Editing a nanobody against a bacterial monooxygenase family protein

A tryptophan offers its broad aromatic ring from the helical part of this site, which also takes in a neighbouring strand. The target is a bacterial protein of the antibiotic biosynthesis monooxygenase family, and the binder is a nanobody. All structures and outcomes here are predictions from computation, untested by experiment.

Target sequence: MIRIAYKWKVQKSNQEKFKTAWAKATSKIRASKNGARGSVLLHSHQDSTEFLTIARWDTIESWQQFWKSPLKKEMQPMHDIAERLSVDVFEEIEDFTI

Starting nanobody: QVQLVESGGGLVQPGGSLRLSCAASGSDFSMNNMGWYRQAPGKQRELVAHISSGGRTKYADSVKGRFTISRDNAKNTVYLQMNSLKPEDTAVYYCNESPFGPGSRLPPELRKFISWGQGTQVTVSS

A model of the two together, with the target as the first chain:
């Protein structure tokens, strides 16, 4: 299981649109049954223009297949109104969350 | 399928200029970072210039002030304007498209997210 952490810069006037675009993209990608396990959306307390989205994927291979597929275009509305600052890939070692 | 096609290379005198172009097809160009890399014979491929999806740029120290990277998202094209060319700039120049930041060495499993062009030769010679 892997985590993909995306950092975003989102101008204040676009933040409600960004939340809507993220929710729609996440729902469609998860429903495709391609190894996507959903995403969380986080807003920074330290910089009000920064958001973090963390996607869970079964494997790097499943995320690569998504990246090469037409389904990736579901993220385009987020890119239209925000800038993706970074992408970081993590191996999930342990999850003690409820 | 992403295809990246470079053009604009050639032979030029020292102090001359060239403009490289890289046209992308089958890609979500506006969602990706673009870069120019170069490789001289017998050397490792190195970053020359990088431009994020939002237009932030980064340059190798050896080309700062001489080279300018730009992008036109409407044309799915990234450019490298190369001025004041030197013999040490002689290399094959490759365009790339990636979700990741510039210049990082990636483990093999992450390199598969990166697309590369076929390259264009730049030769700076008297």
């Amino acid at each position: 299981m892997i985590r993909i952490a995306y950092k975003w810069k989102v101008q204040k006037s676009n933040q409600e649109k960004f939340k809507t675009a993220w929710a729609k993209a996440t729902s469609k990608i998860r429903a495709s049954k391609n190894g996507a396990r959903g995403s969380v959306l986080l807003h920074s307390h330290q910089d009000s223009t920064e958001f973090l989205t963390i996607a869970r994927w079964d494997t790097i291979e499943s995320w690569q297949q998504f990246w090469k597929s037409p389904l990736k275009k579901e993220m385009q509305p987020m890119h239209d109104i925000a800038e993706r600052l970074s992408v970081d890939v993590f191996e999930e070692i342990e999850d003690f969350t409820i | 399928q992403v295809q990246l096609v470079e053009s604009g290379g050639g032979l030029v005198q020292p102090g001359g200029s060239l403009r490289l172009s890289c046209a992308a097809s089958g890609s979500d160009f506006s969602m990706n970072n673009m870069g120019w890399y170069r490789q001289a014979p017998g050397k490792q491929r190195e970053l020359v210039a990088h431009i994020s999806s939002g237009g932030r740029t980064k340059y190798a120290d050896s080309v700062k002030g001489r080279f300018t990277i730009s992008r036109d998202n409407a044309k799915n094209t990234v450019y490298l304007q190369m001025n004041s060319l030197k013999p040490e700039d002689t290399a094959v120049y490759y365009c790339n498209e990636s979700p990741f930041g510039p210049g990082s060495r990636l483990p093999p499993e992450l390199r598969k997210f990166i697309s590369w062009g076929q390259g264009t030769q730049v030769t700076v010679s008297s």

Numbering is sequential along each chain, with no antibody scheme. Residues cited from 60 to 89 belong to the target: Ile60 through His79 in the helical region, Glu83 through Val89 on the strand. All others are the binder's. Each variant is built on and compared with the reference, the best design so far.

Problem. What does p.Gly101Asn+p.Lys112Gly, in the binder's CDR3 loop, do to the starting design?

Solution. The variant ranks higher and becomes the reference. Gly101 has no lasting contact, whereas the asparagine amide hydrogen-bonds to the backbone of target Leu85. Position 112 gives up its salt bridge to Glu61, but its backbone now bonds to Lys68 as well as Gln64. Binder Asn32 also gains a bond to Lys72. Neither edit can be credited alone.

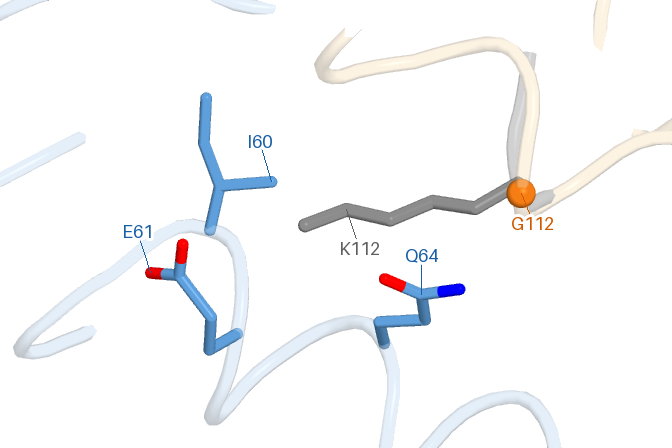
The p.Lys112Gly edit beside Ile60, Glu61 and Gln64, with the old side chain gray, the new orange and target residues blue. These views use one predicted model apiece and draw its polar contacts as dashes; a bond that most other predictions lack is treated as absent in the text.

Problem. How does p.Met31Thr+p.Leu110Arg, in CDR1 and CDR3, fare?

Solution. It ranks far lower, with no reliable placement on the target. In the reference, Met31 lies against Lys72, Met75, Gln76 and His79, and Leu110 against Ile60 and Val89. Threonine may be too short for the first patch, and charged arginine ill suited to the second.

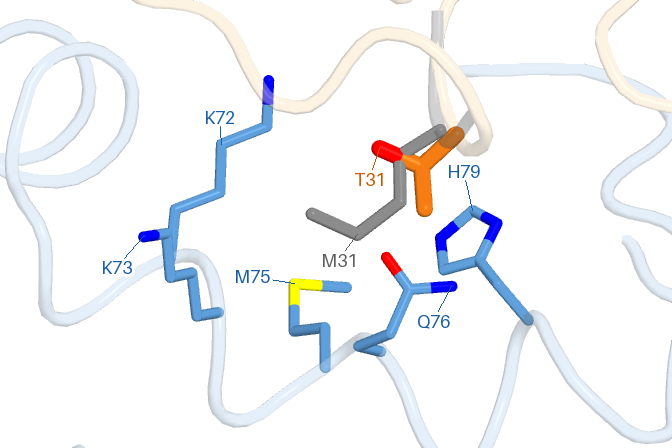
The p.Met31Thr edit, laid onto the earlier pose, near Lys72, Met75, Gln76 and His79.

Problem. What follows from p.Leu110Met+p.Gly112Thr, both in CDR3?

Solution. The pair is predicted to be strongly deleterious, and the binder shifts. Met110 meets Trp63 and Trp67 instead of Ile60 and Val89, while Thr112 loses glycine's backbone bonds. Despite new contacts elsewhere, Met31 leaves Met75 and His79, and Ser30 releases Gln76.

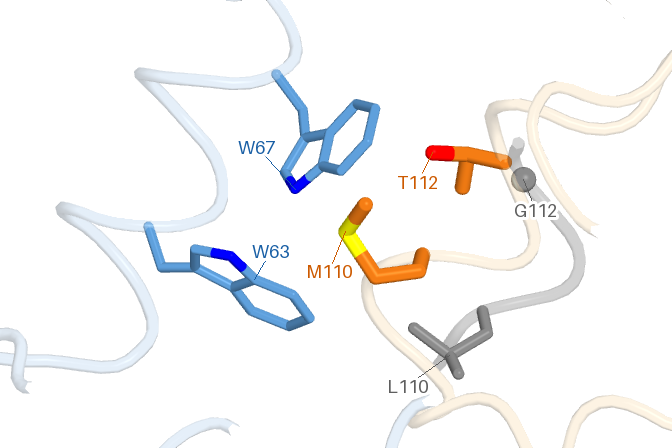
The p.Leu110Met+p.Gly112Thr edits near Trp63 and Trp67, with the old binder laid onto the new pose.

Problem. Where does p.Gly54His+p.Asn101Ile, in CDR2 and CDR3, rank?

Solution. It ranks lower. Gly54 only grazes Glu83, whereas histidine rests against it and bonds to the backbones of His79 and Ala82. Ile101 touches Ser86, but its hydrocarbon side chain cannot keep the bond to Leu85, a loss that may outweigh those gains.

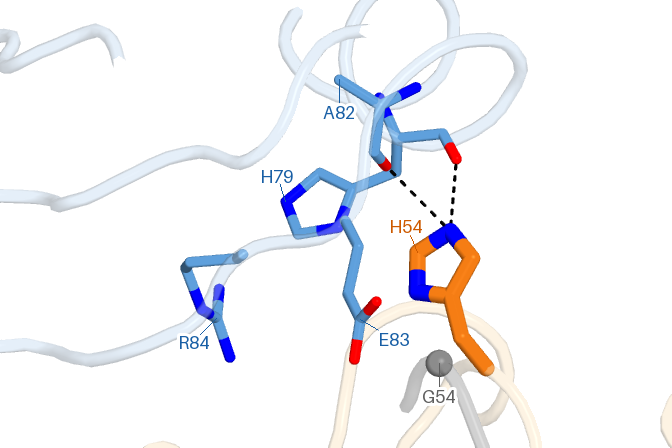
The p.Gly54His edit beside His79, Ala82, Glu83 and Arg84.

Problem. What is the effect of p.Phe113Tyr in CDR3?

Solution. This single edit is predicted to be very harmful, leaving the binding position uncertain. Phe113 nestles among Ile60, Trp63, Gln64 and Trp67. Tyrosine adds only a hydroxyl at the ring's tip, which suggests there is no room for a longer ring system.

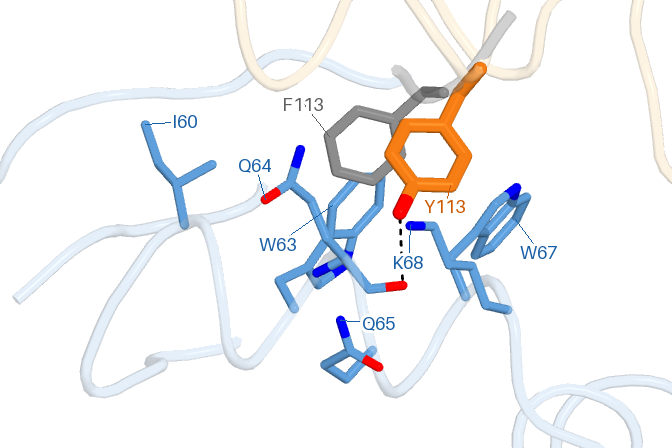
The p.Phe113Tyr edit among Ile60, Trp63, Gln64 and Trp67.

Problem. How does p.Asn32Phe+p.Pro99Ile, in CDR1 and CDR3, compare?

Solution. It is predicted to be beneficial and is carried forward. Phe32 trades a hydrogen bond with Lys72 for packing against that lysine and Trp67. Ile99 reaches Trp63 as well as the Trp67 that proline touches, and binder Ser27 picks up a bond to Lys72. Together the edits plausibly give the tryptophans better nonpolar cover.

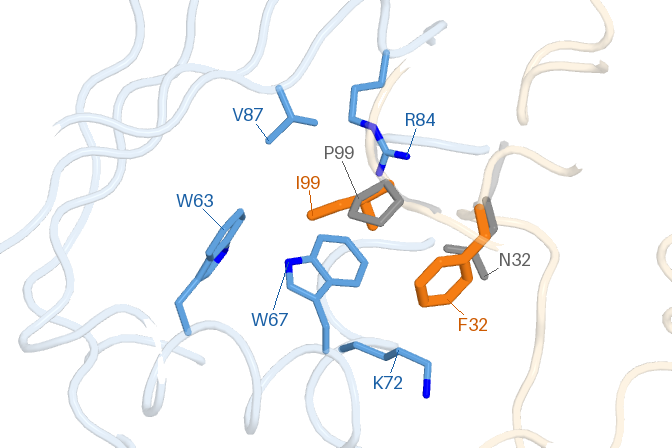
The p.Asn32Phe+p.Pro99Ile edits around Trp63, Trp67 and Lys72.

Problem. What happens with p.Met31Ser+p.Ile99Asp, in the same loops?

Solution. The variant ranks far lower, and no dependable pose emerges. Serine lacks methionine's reach toward Met75 and His79, and aspartate would put a charge where isoleucine covers Trp63 and Trp67. Either could be responsible.

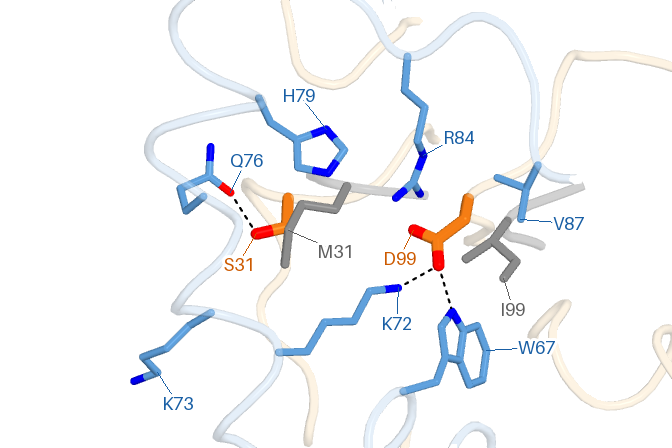
The p.Met31Ser+p.Ile99Asp edits near Trp67, Gln76, His79 and Val87.

Problem. What comes of p.Arg111Leu in CDR3?

Solution. The edit is predicted to be neutral and is not kept. Neither side chain holds a contact with the target, which probably explains why removing the charge matters so little.

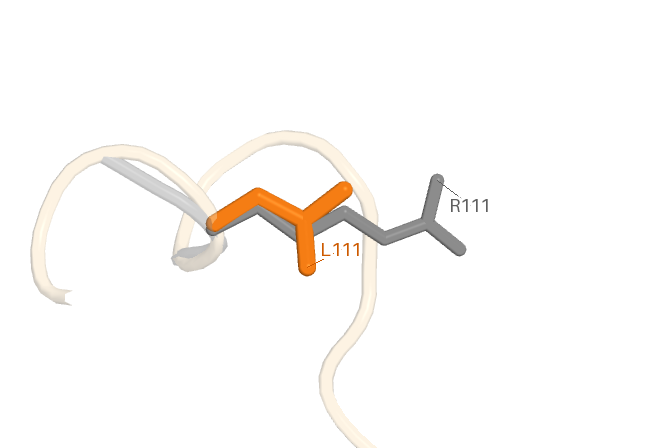
The p.Arg111Leu edit, with no target residue close enough to draw.

Problem. How does p.Asn33Asp+p.Leu110Thr, in CDR1 and CDR3, perform?

Solution. It ranks much lower. Asp33 turns a glancing contact with Arg84 into a salt bridge, but the smaller, more polar Thr110 loses Val89 and only brushes Ile60. Binder Phe100 also leaves Val89, Glu109 leaves Ile60, and Gly112 releases Gln64. The new charge pair apparently cannot compensate.

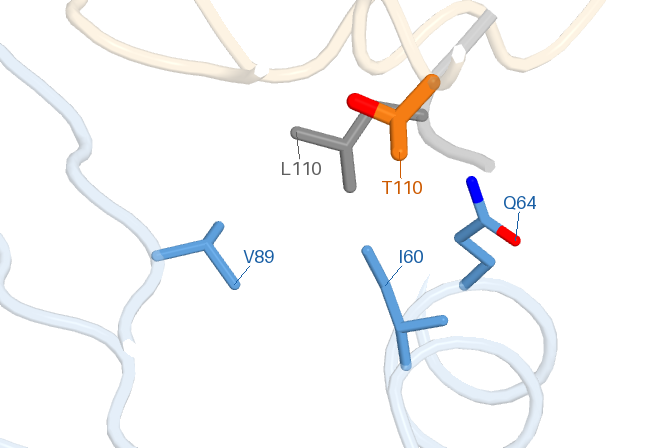
The p.Leu110Thr edit beside Ile60, Gln64 and Val89.

Problem. What does p.Phe32Asn+p.Glu109Val, in CDR1 and CDR3, do?

Solution. It is predicted to be harmful. Restored asparagine finds no stable partner where the ring covers Trp67 and Lys72, and Ser27 loses its bond. Val109 touches Ile60 as glutamate does, so position 32 is the likelier cause.

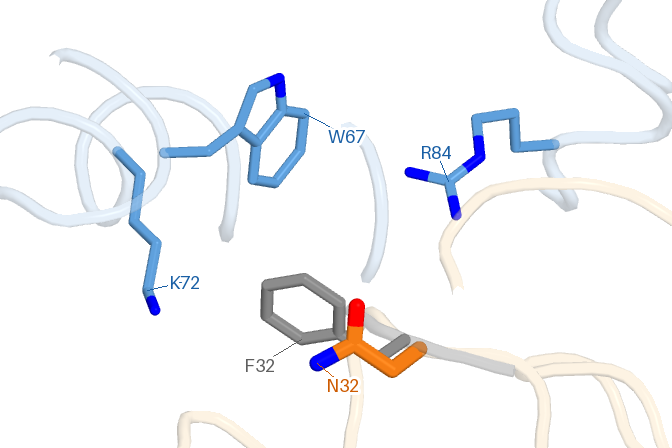
The p.Phe32Asn edit near Trp67, Lys72 and Arg84.

Problem. How does p.Phe32Leu+p.Leu110Val, in those loops, rank?

Solution. Lower than the reference. Leu32 misses Trp67 and Lys72, merely skimming Arg84, while Val110 keeps Ile60 but not Val89. The bonds from Ser27 and Gly112 also go. Both replacements are nonpolar, so size and shape seem to matter too.

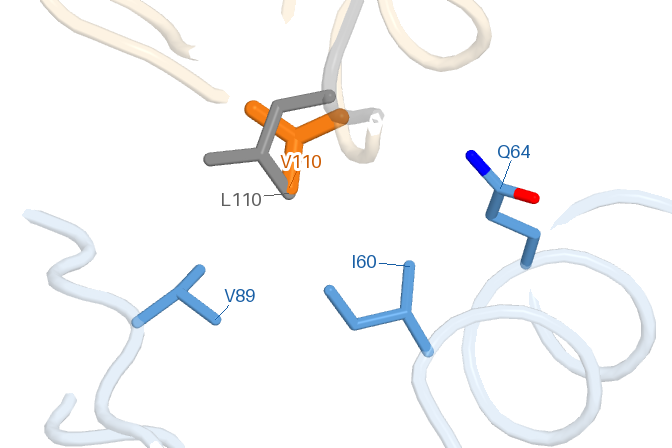
The p.Leu110Val edit beside Ile60, Gln64 and Val89.

Problem. What results from p.Asp28Gly+p.Phe113Asp, in CDR1 and CDR3?

Solution. The pair is predicted to be harmless, and the reference stands. Position 28 stays at the fringe, near Lys72. Asp113 loses Trp63 but hydrogen-bonds to Gln64, as does the Glu109 backbone, while Gly112 lets go of it and Glu109 and Leu110 leave Ile60. The new bonds may offset the losses, though the contacts do not fully explain this tolerance.

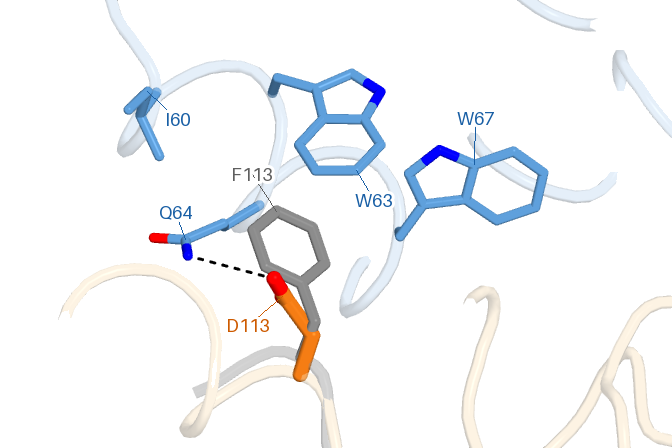
The p.Phe113Asp edit among Ile60, Trp63, Gln64 and Trp67.

Problem. What is the effect of p.Asp28Asn in CDR1?

Solution. The edit is predicted to be helpful and joins the reference. Aspartate hardly reaches Lys72, whereas asparagine lies against Lys72 and Lys73 and hydrogen-bonds to Gln76, though Met31 loses a contact with Trp67. The amide can donate hydrogen bonds, which may be worth more here than a negative charge near lysines.

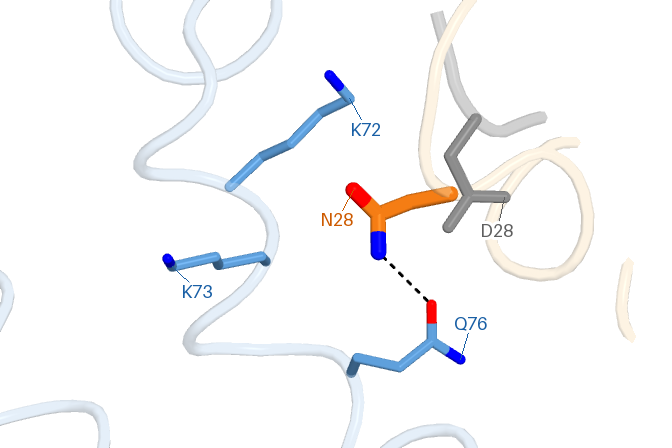
The p.Asp28Asn edit beside Lys72, Lys73 and Gln76.

Problem. How does p.Phe113Leu, in CDR3, fare?

Solution. It ranks level with the reference and is not adopted. Leucine keeps Trp63, Gln64 and Trp67 and adds Lys68. The backbone bond to Gln64 passes from Gly112 to Glu109, and Phe100 leaves Val89. An aromatic ring appears dispensable at 113.

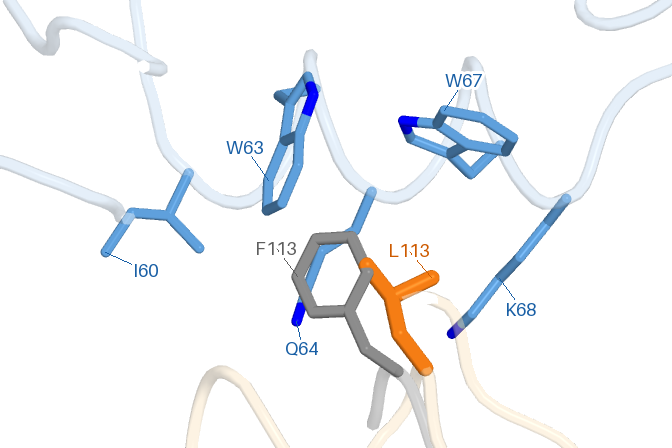
The p.Phe113Leu edit among Trp63, Gln64, Trp67 and Lys68.

Problem. What follows from p.Met31Asn+p.Phe32Glu, both in CDR1?

Solution. The variant is predicted to be highly deleterious. Asn31 bonds to Gln76 and retains His79 and the backbone bond to Arg84, but loses Lys72 and Met75. Glu32 abandons Trp67 and Lys72 for a salt bridge with Arg84. The bonds from Ser27 and Ser30 also disappear. Polar contacts seem a poor substitute for this loop's packing.

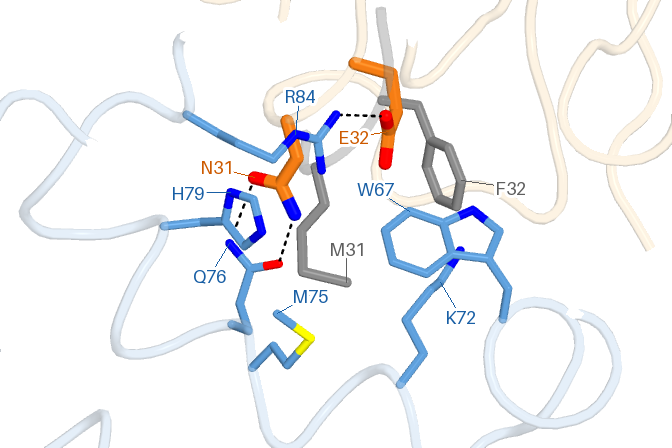
The p.Met31Asn+p.Phe32Glu edits near Trp67, Lys72, Met75 and Arg84.

Problem. Where does p.Gly112Thr+p.Phe113Leu, in CDR3, rank?

Solution. About equal, so the reference stays. Thr112 hydrogen-bonds to Gln64 and Lys68, where glycine bonds only to Gln64. Leu113 swaps Trp67 for Lys68, while Leu110 leaves Ile60 and Phe100 leaves Val89. Tolerance of threonine here points to Met110 in the earlier pairing, although the backgrounds differ.

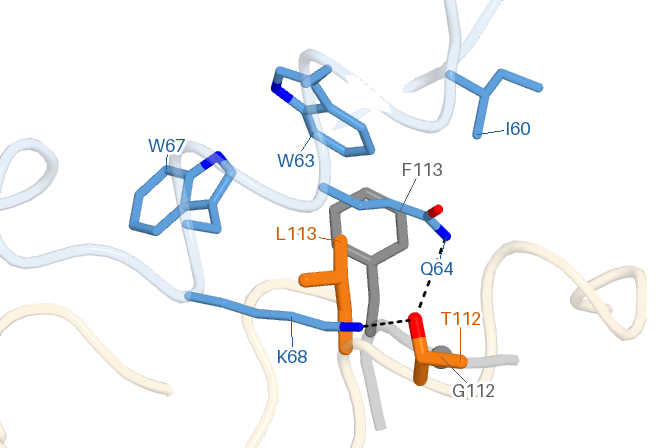
The p.Gly112Thr+p.Phe113Leu edits near Trp63, Gln64 and Lys68.

The best design is p.Asp28Asn+p.Asn32Phe+p.Pro99Ile+p.Gly101Asn+p.Lys112Gly. It ranks far higher than the start, and its interface is predicted with confidence.

Final nanobody: QVQLVESGGGLVQPGGSLRLSCAASGSNFSMFNMGWYRQAPGKQRELVAHISSGGRTKYADSVKGRFTISRDNAKNTVYLQMNSLKPEDTAVYYCNESIFNPGSRLPPELRGFISWGQGTQVTVSS

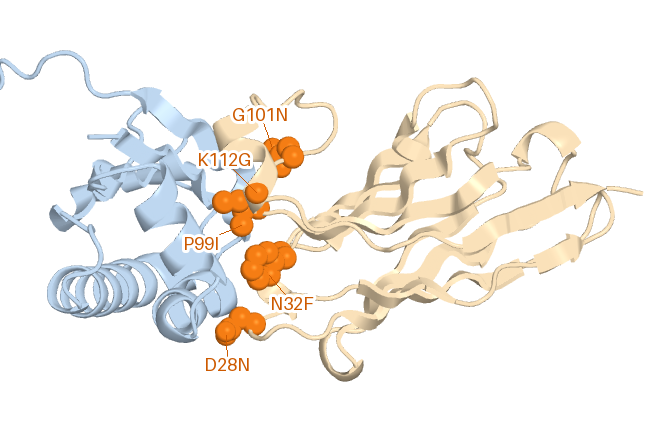
The whole final complex, with the target pale blue, the binder pale orange and the changed side chains as orange spheres.

The predictions favor well-fitted nonpolar side chains at the centre: binder Met31 against target Met75 and His79, Phe32 and Ile99 over the tryptophans, Phe100 against Trp63, Val87 and Val89, and Leu110 between Ile60 and Val89. Most of this evidence comes from paired edits, and Phe100 is never varied. Around that centre they favor neutral amides, with Asn28 bonding to Gln76 and Asn101 to the Leu85 backbone.

Position 111 tolerates leucine, 112 takes glycine or threonine, and 113 takes phenylalanine, leucine or, in one pairing, aspartate. The predictions argue against tyrosine at 113, short polar residues at 31, replacing Leu110, and giving up nonpolar packing in exchange for a salt bridge to target Arg84.